# Fitting a minibinder to a PilZ domain protein

How does a small helical protein hold a surface that mixes oily side chains, charged groups and exposed backbone? Nonpolar groups need close packing, while polar groups need partners to replace the water they lose. This site on a bacterial PilZ domain-containing protein poses both problems to a 70-residue minibinder.

The target sequence: MRQHPRITFRSLFRIKVSRAEDDQLIGYVGDISEGGLRMLGDRLLEPGSEHHLRLRMRDRHGEMRHVDIQVTCQWSAENTRTGHIESGLALKGESVAYNRLLADMRYKPAR

The starting binder: DELLRRFEREATAKNRRLLSEGRFSASALEEFLLDFIEEHGLSREEARRYAERLGEIMEEELWAALDASQ

Co-folded model of the target and the binder:
Amino acid sequence: MRQHPRITFRSLFRIKVSRAEDDQLIGYVGDISEGGLRMLGDRLLEPGSEHHLRLRMRDRHGEMRHVDIQVTCQWSAENTRTGHIESGLALKGESVAYNRLLADMRYKPAR
Amino acid sequence: DELLRRFEREATAKNRRLLSEGRFSASALEEFLLDFIEEHGLSREEARRYAERLGEIMEEELWAALDASQ
């Protein structure tokens, strides 16, 4: 019988996901790349459902930076190791702001 | 201190590899942390401290990437 509780570390999740209509926090970005993201939340999403999301993070000056996107939920399931409910979300259409965010995140050697 | 420094080096390397592949992945780094905790038998208090350092590393690397894009 397993007695070890799952460990969750909020300090790892720097990009918040909220519902764009009311800015309600619904999760965090677990993985983000071209074409879509995996969201970590506390509710299962219906596959095929469409969502208008706001991705939020702070810049180095402490100011909030955000990108609004439209996505379709591809899948949603609980990760039993971490306890997160994960949802695979595909970007609906094109987003210049989303593509710019990803381009800005690409690793570059330190100067 | 030596173990924490090794953790920091390995975490930084993993994060940079992911970023070079076009991925920002807190989930992959969480998995790395969980594996490290298990491998080295970290206590709950140690694990929390390592997670805090990991979050700082991820934020520092994100700022560096964003600044370089200007």
């Amino acid at each position: 019988m397993r007695q070890h509780p799952r460990i969750t570390f909020r300090s790892l999740f720097r990009i918040k996901v909220s519902r764009a209509e009311d800015d309600q926090l619904i999760g965090y970005v677990g993985d983000i790349s071209e074409g879509g993201l995996r969201m970590l939340g506390d509710r299962l999403l219906e596959p095929g459902s469409e969502h208008h999301l706001r991705l939020r993070m702070r810049d180095r000056h402490g100011e909030m930076r955000h990108v609004d996107i439209q996505v379709t939920c591809q899948w949603s399931a609980e990760n039993t190791r971490t306890g997160h409910i994960e949802s695979g979300l595909a970007l609906k259409g094109e987003s210049v702001a989303y593509n710019r965010l990803l381009a800005d995140m690409r690793y570059k050697p330190a100067r | 201190d030596e173990l924490l420094r090794r953790f920091e080096r390995e975490a930084t390397a993993k994060n940079r590899r992911l970023l070079s592949e076009g991925r920002f992945s807190a989930s992959a780094l969480e998995e790395f942390l969980l594996d490290f905790i298990e491998e080295h038998g970290l206590s709950r208090e140690e694990a929390r401290r390592y997670a805090e350092r990991l979050g700082e590393i991820m934020e520092e690397e994100l700022w560096a990437a964003l600044d370089a894009s200007q």

All structures and binding changes here are computed predictions, not experimental observations. Each design makes its substitutions in the best design so far.

## 1. p.Ser27Thr

Does p.Ser27Thr make the association less stable? No, it is predicted to become more stable. In the binder's second helix, both residues pair their backbone with target Gly30. Threonine moves the side-chain hydrogen bond from target Gly30 to Asp31 and reaches target Leu40, so its extra methyl group may add useful packing. Thr27 carries forward.

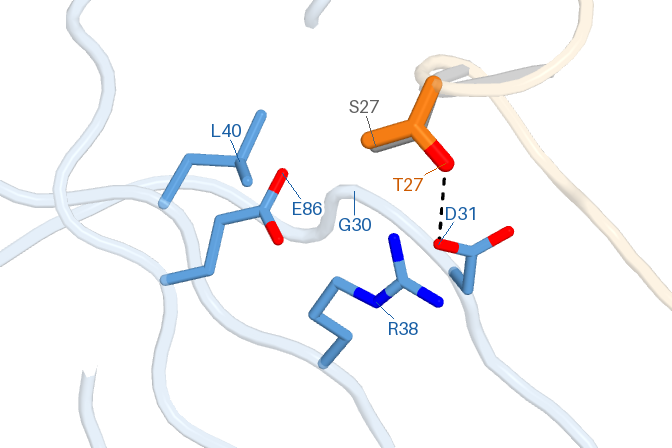
The p.Ser27Thr site, with the old side chain gray, the new one orange, and target residues including Gly30, Asp31 and Leu40 blue. In every panel, a dashed line is a polar contact in that particular model; the discussion ignores those that don't recur across predictions.

## 2. p.Thr27Lys

After p.Thr27Lys, does binding go down? Yes, predicted binding falls. Lysine forms a salt bridge with target Glu86 but gives up target Asp31 and Leu40. It also lies beside target Arg38, where repulsion between positive charges may offset the new attraction. Thr27 stays.

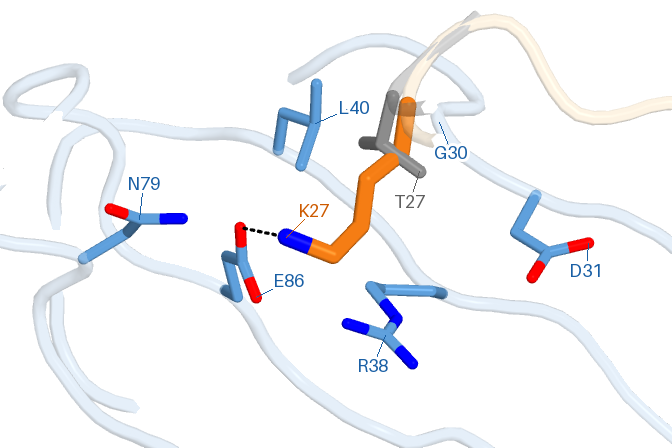
The p.Thr27Lys substitution near target Gly30, Arg38 and Glu86.

## 3. p.Leu66Met

With p.Leu66Met as the only difference, would binding remain the same? No, it is expected to increase. In the binder's third helix, leucine rests only against target Asp104. Methionine adds a backbone hydrogen bond there and reaches target Met57 and Arg65, probably because it is longer and unbranched. Although binder Thr27 loses its hydrogen bond to target Asp31, Met66 carries forward.

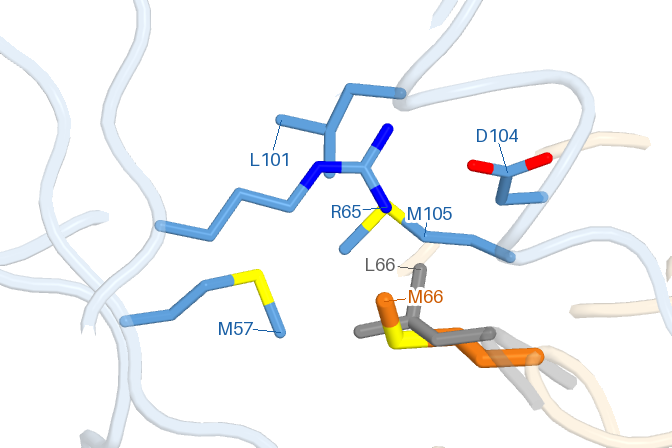
The p.Leu66Met substitution among target Met57, Arg65 and Asp104.

## 4. p.Phe24Met and p.Leu54Arg

Would a design with p.Phe24Met and p.Leu54Arg bind less well? Yes, far less well in the prediction. In the binder's loop, methionine keeps the ring's partners, target Ile15, Ile32 and Met105. In the third helix, arginine loses leucine's contact with target Leu12. Either substitution could weaken nonpolar packing, and neither is kept.

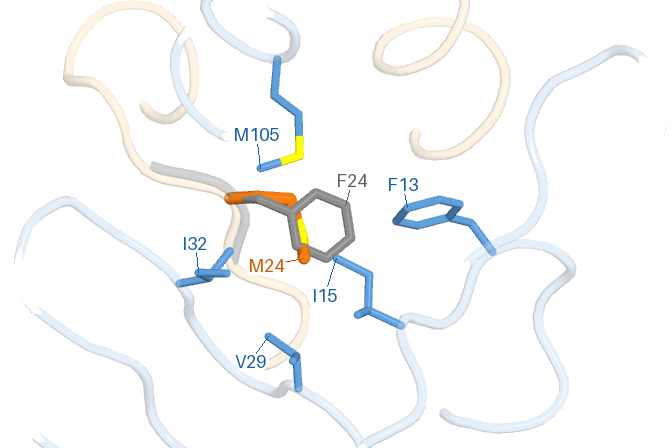
The p.Phe24Met substitution beside target Ile15, Ile32 and Met105.

## 5. p.Ala64Leu

Does p.Ala64Leu improve, impair or maintain binding? It is predicted to impair it greatly. Alanine in the third helix only grazes target Arg60, and leucine finds no lasting partner. The binder's first helix loses contacts with target Arg106 and Tyr107, but nothing local explains so large a penalty. Ala64 stays.

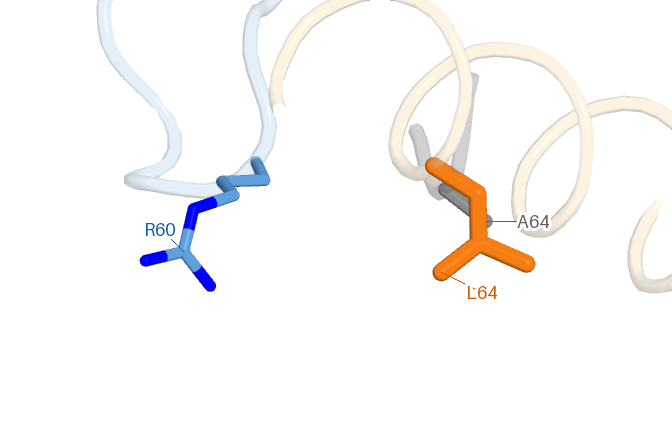
The p.Ala64Leu substitution with target Arg60.

## 6. p.Ala51Phe

Is the p.Ala51Phe design a weaker or stronger partner? Much weaker, as modelled. Alanine in the third helix lightly brushes target Ser11 and Leu12, whereas phenylalanine lies against target His4 and Thr8. Binder Arg23 also loses packing against target Asp31 and Ser33, suggesting that the bulky ring disturbs how the binder sits. Ala51 stays.

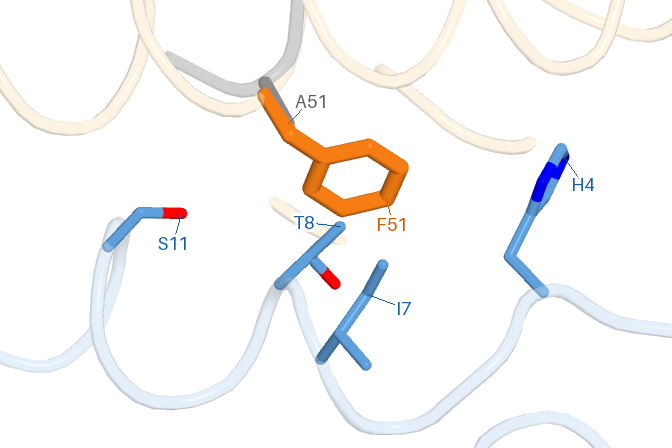
The p.Ala51Phe substitution near target His4, Thr8 and Ser11.

## 7. p.Met66Ile

Does p.Met66Ile make the association less stable? Yes, its computed stability drops sharply. Isoleucine still touches target Asp104, but loses the backbone hydrogen bond and the reach to target Met57 and Arg65. Both side chains are nonpolar, so shape probably makes the difference. Met66 stays.

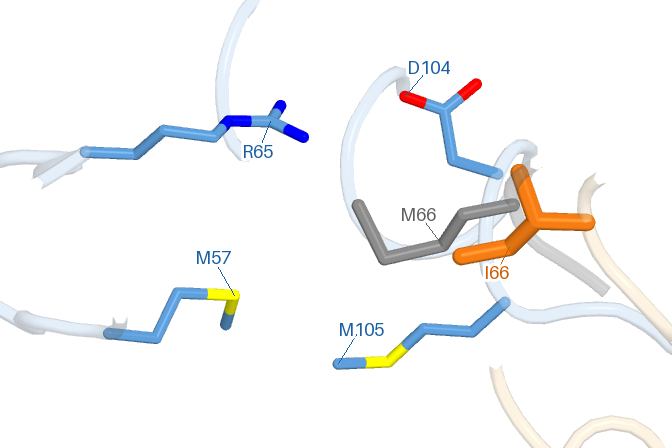
The p.Met66Ile substitution among target Met57, Arg65 and Asp104.

## 8. p.Arg16Gln and p.Leu19Ala

After p.Arg16Gln and p.Leu19Ala, does binding go down? Yes, it is predicted to fall steeply. Both original residues lean on target Tyr107 from the first helix. Glutamine lets go, while alanine keeps contact but lacks leucine's backbone hydrogen bond. A looser hold on that tyrosine is a plausible cause, though the two effects cannot be separated. Both substitutions are dropped.

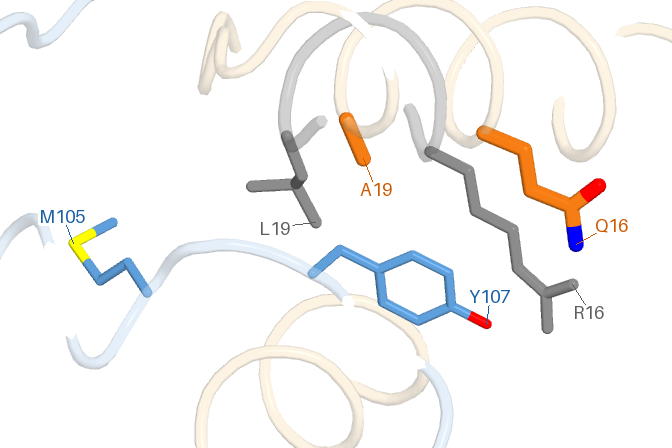
The p.Arg16Gln and p.Leu19Ala substitutions with target Met105 and Tyr107.

## 9. p.Met66Tyr

If p.Met66Tyr were the only difference, would binding stay the same? No, a large decrease is predicted. Tyrosine remains against target Asp104 but exchanges target Met57 and Arg65 for Arg106 and Lys108. Binder Leu19 and Ser20 also lose hydrogen bonds to the target. The rigid ring may not fit where flexible methionine does, and Met66 stays.

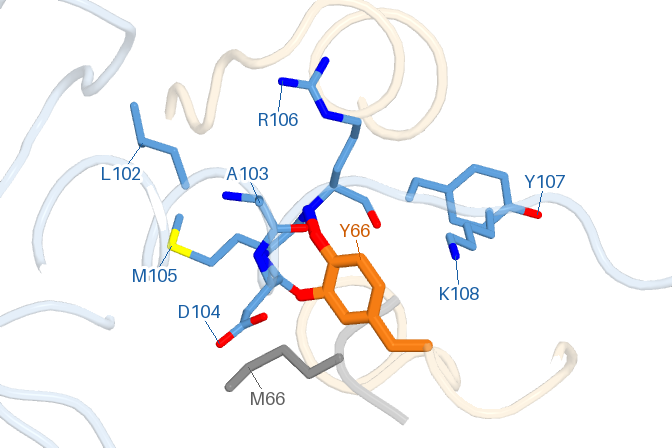
The p.Met66Tyr substitution near target Asp104, Arg106 and Lys108, with the old binder laid onto the new pose.

## 10. p.Asp35Gln

Would the p.Asp35Gln design bind less well than the best design so far? Yes, it is expected to bind far less well. Aspartate in the second helix forms a salt bridge with target Arg81, which neutral glutamine scarcely reaches. Binder Glu38 and Leu34 lose that arginine too, so the charge may hold a whole cluster together. Asp35 stays.

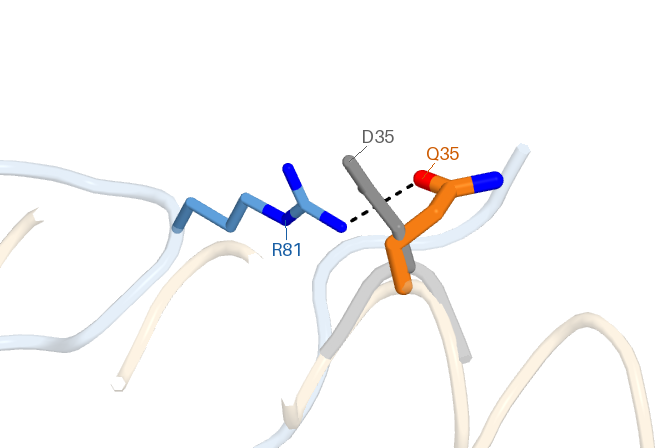
The p.Asp35Gln substitution with target Arg81.

## 11. p.Glu30Tyr and p.Met58Phe

Do p.Glu30Tyr and p.Met58Phe improve, impair or maintain binding? Together they severely impair predicted binding. In the second helix, tyrosine adds packing against target Phe13 and His84 but lacks glutamate's hydrogen bond to that histidine. In the third, phenylalanine only skims target Leu12, which methionine rests against. Either loss could matter, and neither substitution is kept.

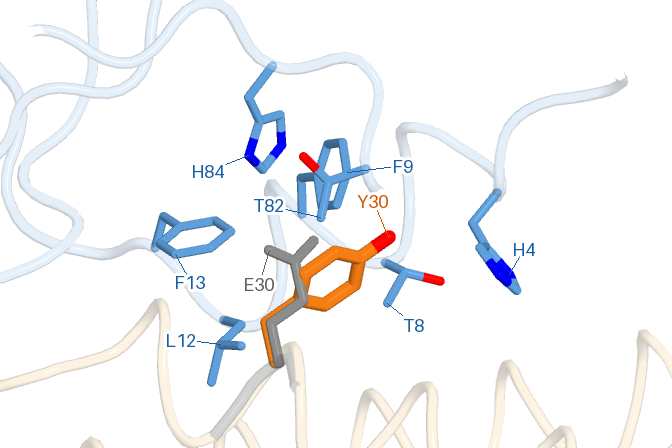
The p.Glu30Tyr substitution among target Phe9, Leu12, Phe13, Thr82 and His84.

## 12. p.Phe24Tyr

Is the p.Phe24Tyr design a weaker or stronger partner? Stronger, according to the prediction. Both loop residues nestle against target Ile15, Ile32 and Met105, and both pair their backbone with target Ile32. The added hydroxyl gains no evident partner, so the contacts do not explain the improvement. Tyr24 carries forward.

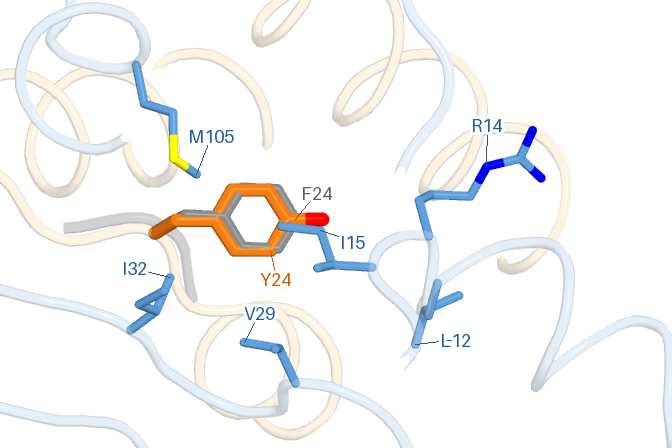
The p.Phe24Tyr substitution beside target Ile15, Ile32 and Met105.

## 13. p.Thr27Ser and p.Ala51Gly

Do p.Thr27Ser and p.Ala51Gly make the association less stable? No, the modelled association becomes more stable. Serine keeps the hydrogen bonds to target Gly30 but loses target Leu40. Glycine replaces alanine's glancing contacts with a backbone hydrogen bond to target Ser11, and binder Arg44 now touches target Ile7. Smaller residues may allow a closer approach, though neither earns the credit alone. Both carry forward.

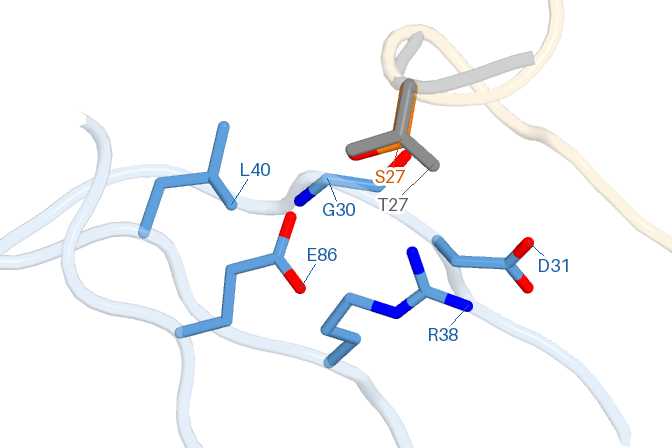
The p.Thr27Ser substitution near target Gly30, Asp31 and Leu40.

## 14. p.Ser20Trp and p.Arg44Met

After p.Ser20Trp and p.Arg44Met, does binding go down? No, predicted binding stays about level. In the first helix, tryptophan keeps the backbone hydrogen bond to target Arg106 and adds packing against target Tyr107 and Pro109. In the third, methionine loses arginine's contacts with target Pro5 and Ile7. Gain and loss may cancel, and neither substitution is kept.

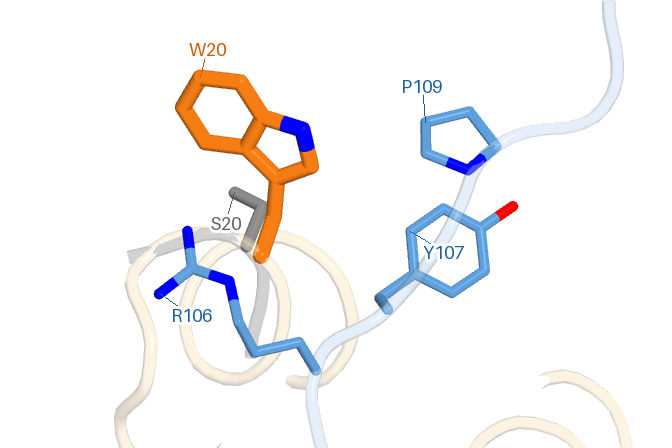
The p.Ser20Trp substitution with target Arg106, Tyr107 and Pro109.

## 15. p.Leu62His

With p.Leu62His alone, would binding remain the same? No, it is expected to decrease greatly. Leucine in the third helix presses against target Met105, while histidine only brushes it and target Asp104. A flat, polar ring probably suits this nonpolar partner poorly. Leu62 stays.

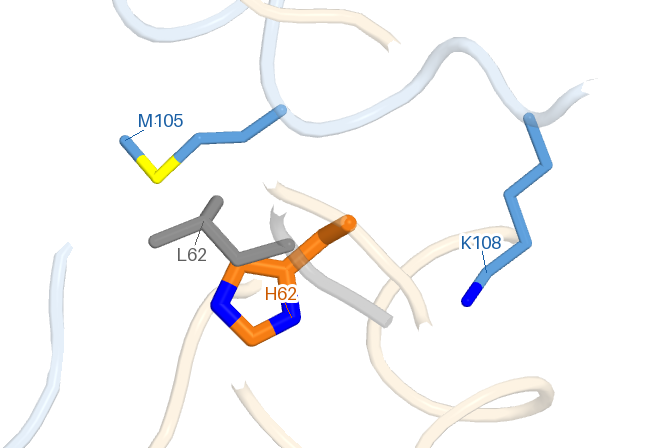
The p.Leu62His substitution near target Met105 and Lys108.

## 16. p.Tyr24Phe and p.Gly51Ala

Would a design with p.Tyr24Phe and p.Gly51Ala bind less well? Yes, computed binding is far weaker. Phenylalanine keeps tyrosine's contacts, and alanine keeps the bond to target Ser11 while adding target Phe9, so local contacts explain little. Farther away, binder Arg16 loses its hydrogen bond to target Tyr107. Design 12 suggests that losing tyrosine accounts for some of the drop. Tyr24 and Gly51 stay.

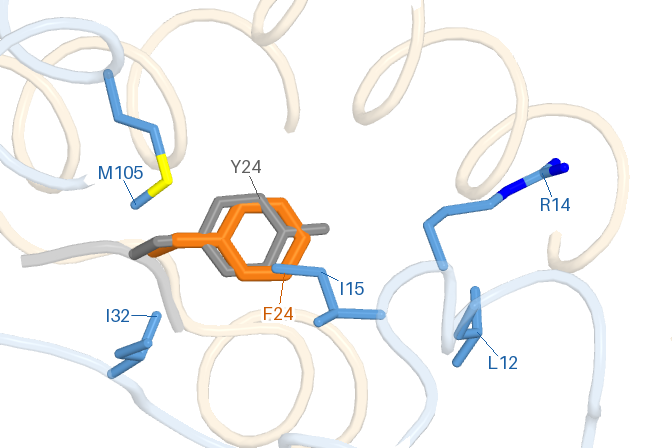
The p.Tyr24Phe substitution beside target Ile15, Ile32 and Met105.

## 17. p.Leu62Phe

Does p.Leu62Phe improve, impair or maintain binding? It is predicted to impair it badly. Phenylalanine still meets target Met105, but binder Trp63 loses its hydrogen bond to target Arg58, and binder Met66 loses target Met57. As with histidine, a ring may be a poor shape here, even when nonpolar. Leu62 stays.

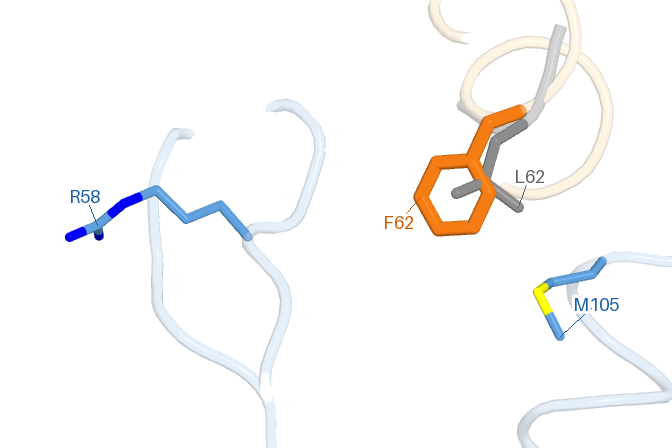
The p.Leu62Phe substitution with target Arg58 and Met105.

## 18. p.Met66Lys

Is the p.Met66Lys design a weaker or stronger partner? Weaker, as modelled. Lysine lies against target Asp104 without forming a salt bridge, and loses the backbone bond there along with target Met57 and Arg65. It is long and flexible, but its positive tip may be unwelcome beside that arginine. Met66 stays.

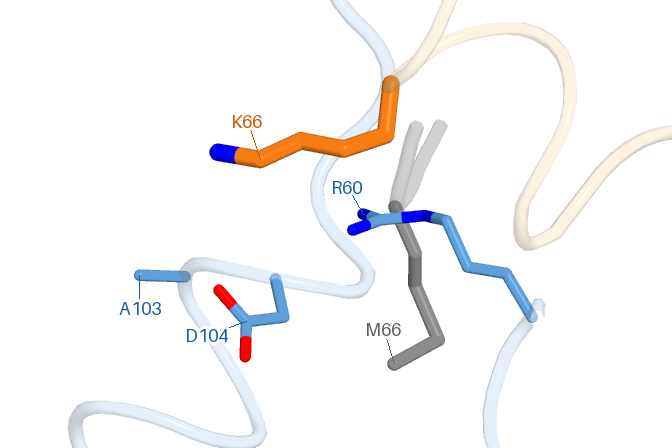
The p.Met66Lys substitution near target Arg60, Ala103 and Asp104, with the old binder laid onto the new pose.

## What this target wants from a binder

Design 13 is the best overall and is predicted to bind far better than the start. With position 27 back to serine, it differs by p.Phe24Tyr, p.Ala51Gly and p.Leu66Met.

Its sequence: DELLRRFEREATAKNRRLLSEGRYSASALEEFLLDFIEEHGLSREEARRYGERLGEIMEEELWAAMDASQ

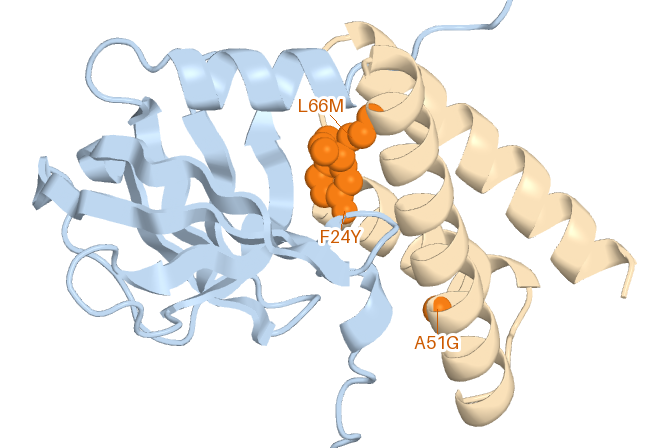
The final complex, with the target pale blue, the binder pale orange and the side chains that differ from the start as orange spheres.

Along target Gly30 to Ile32, the predictions favor backbone pairing by the binder's loop and the start of its second helix, with tyrosine at 24 and a small hydroxyl side chain at 27. They favor an acid at 35 facing target Arg81, accompanied by binder Glu38. In the third helix, they favor leucine at 62 against target Met105 and flexible, uncharged methionine at 66 reaching target Met57 and Arg65.

Paired substitutions give less certain support to binder Gly51 near target Ser11, binder Arg16 and Leu19 around target Tyr107, binder Glu30 beside target His84, and binder Leu54 against target Leu12.

The predictions disfavor rings at binder positions 51, 62 and 66, branching at 66, lysine at 27 or 66, and leucine at 64. Even where a position hardly touches the target, added bulk can carry a large predicted cost.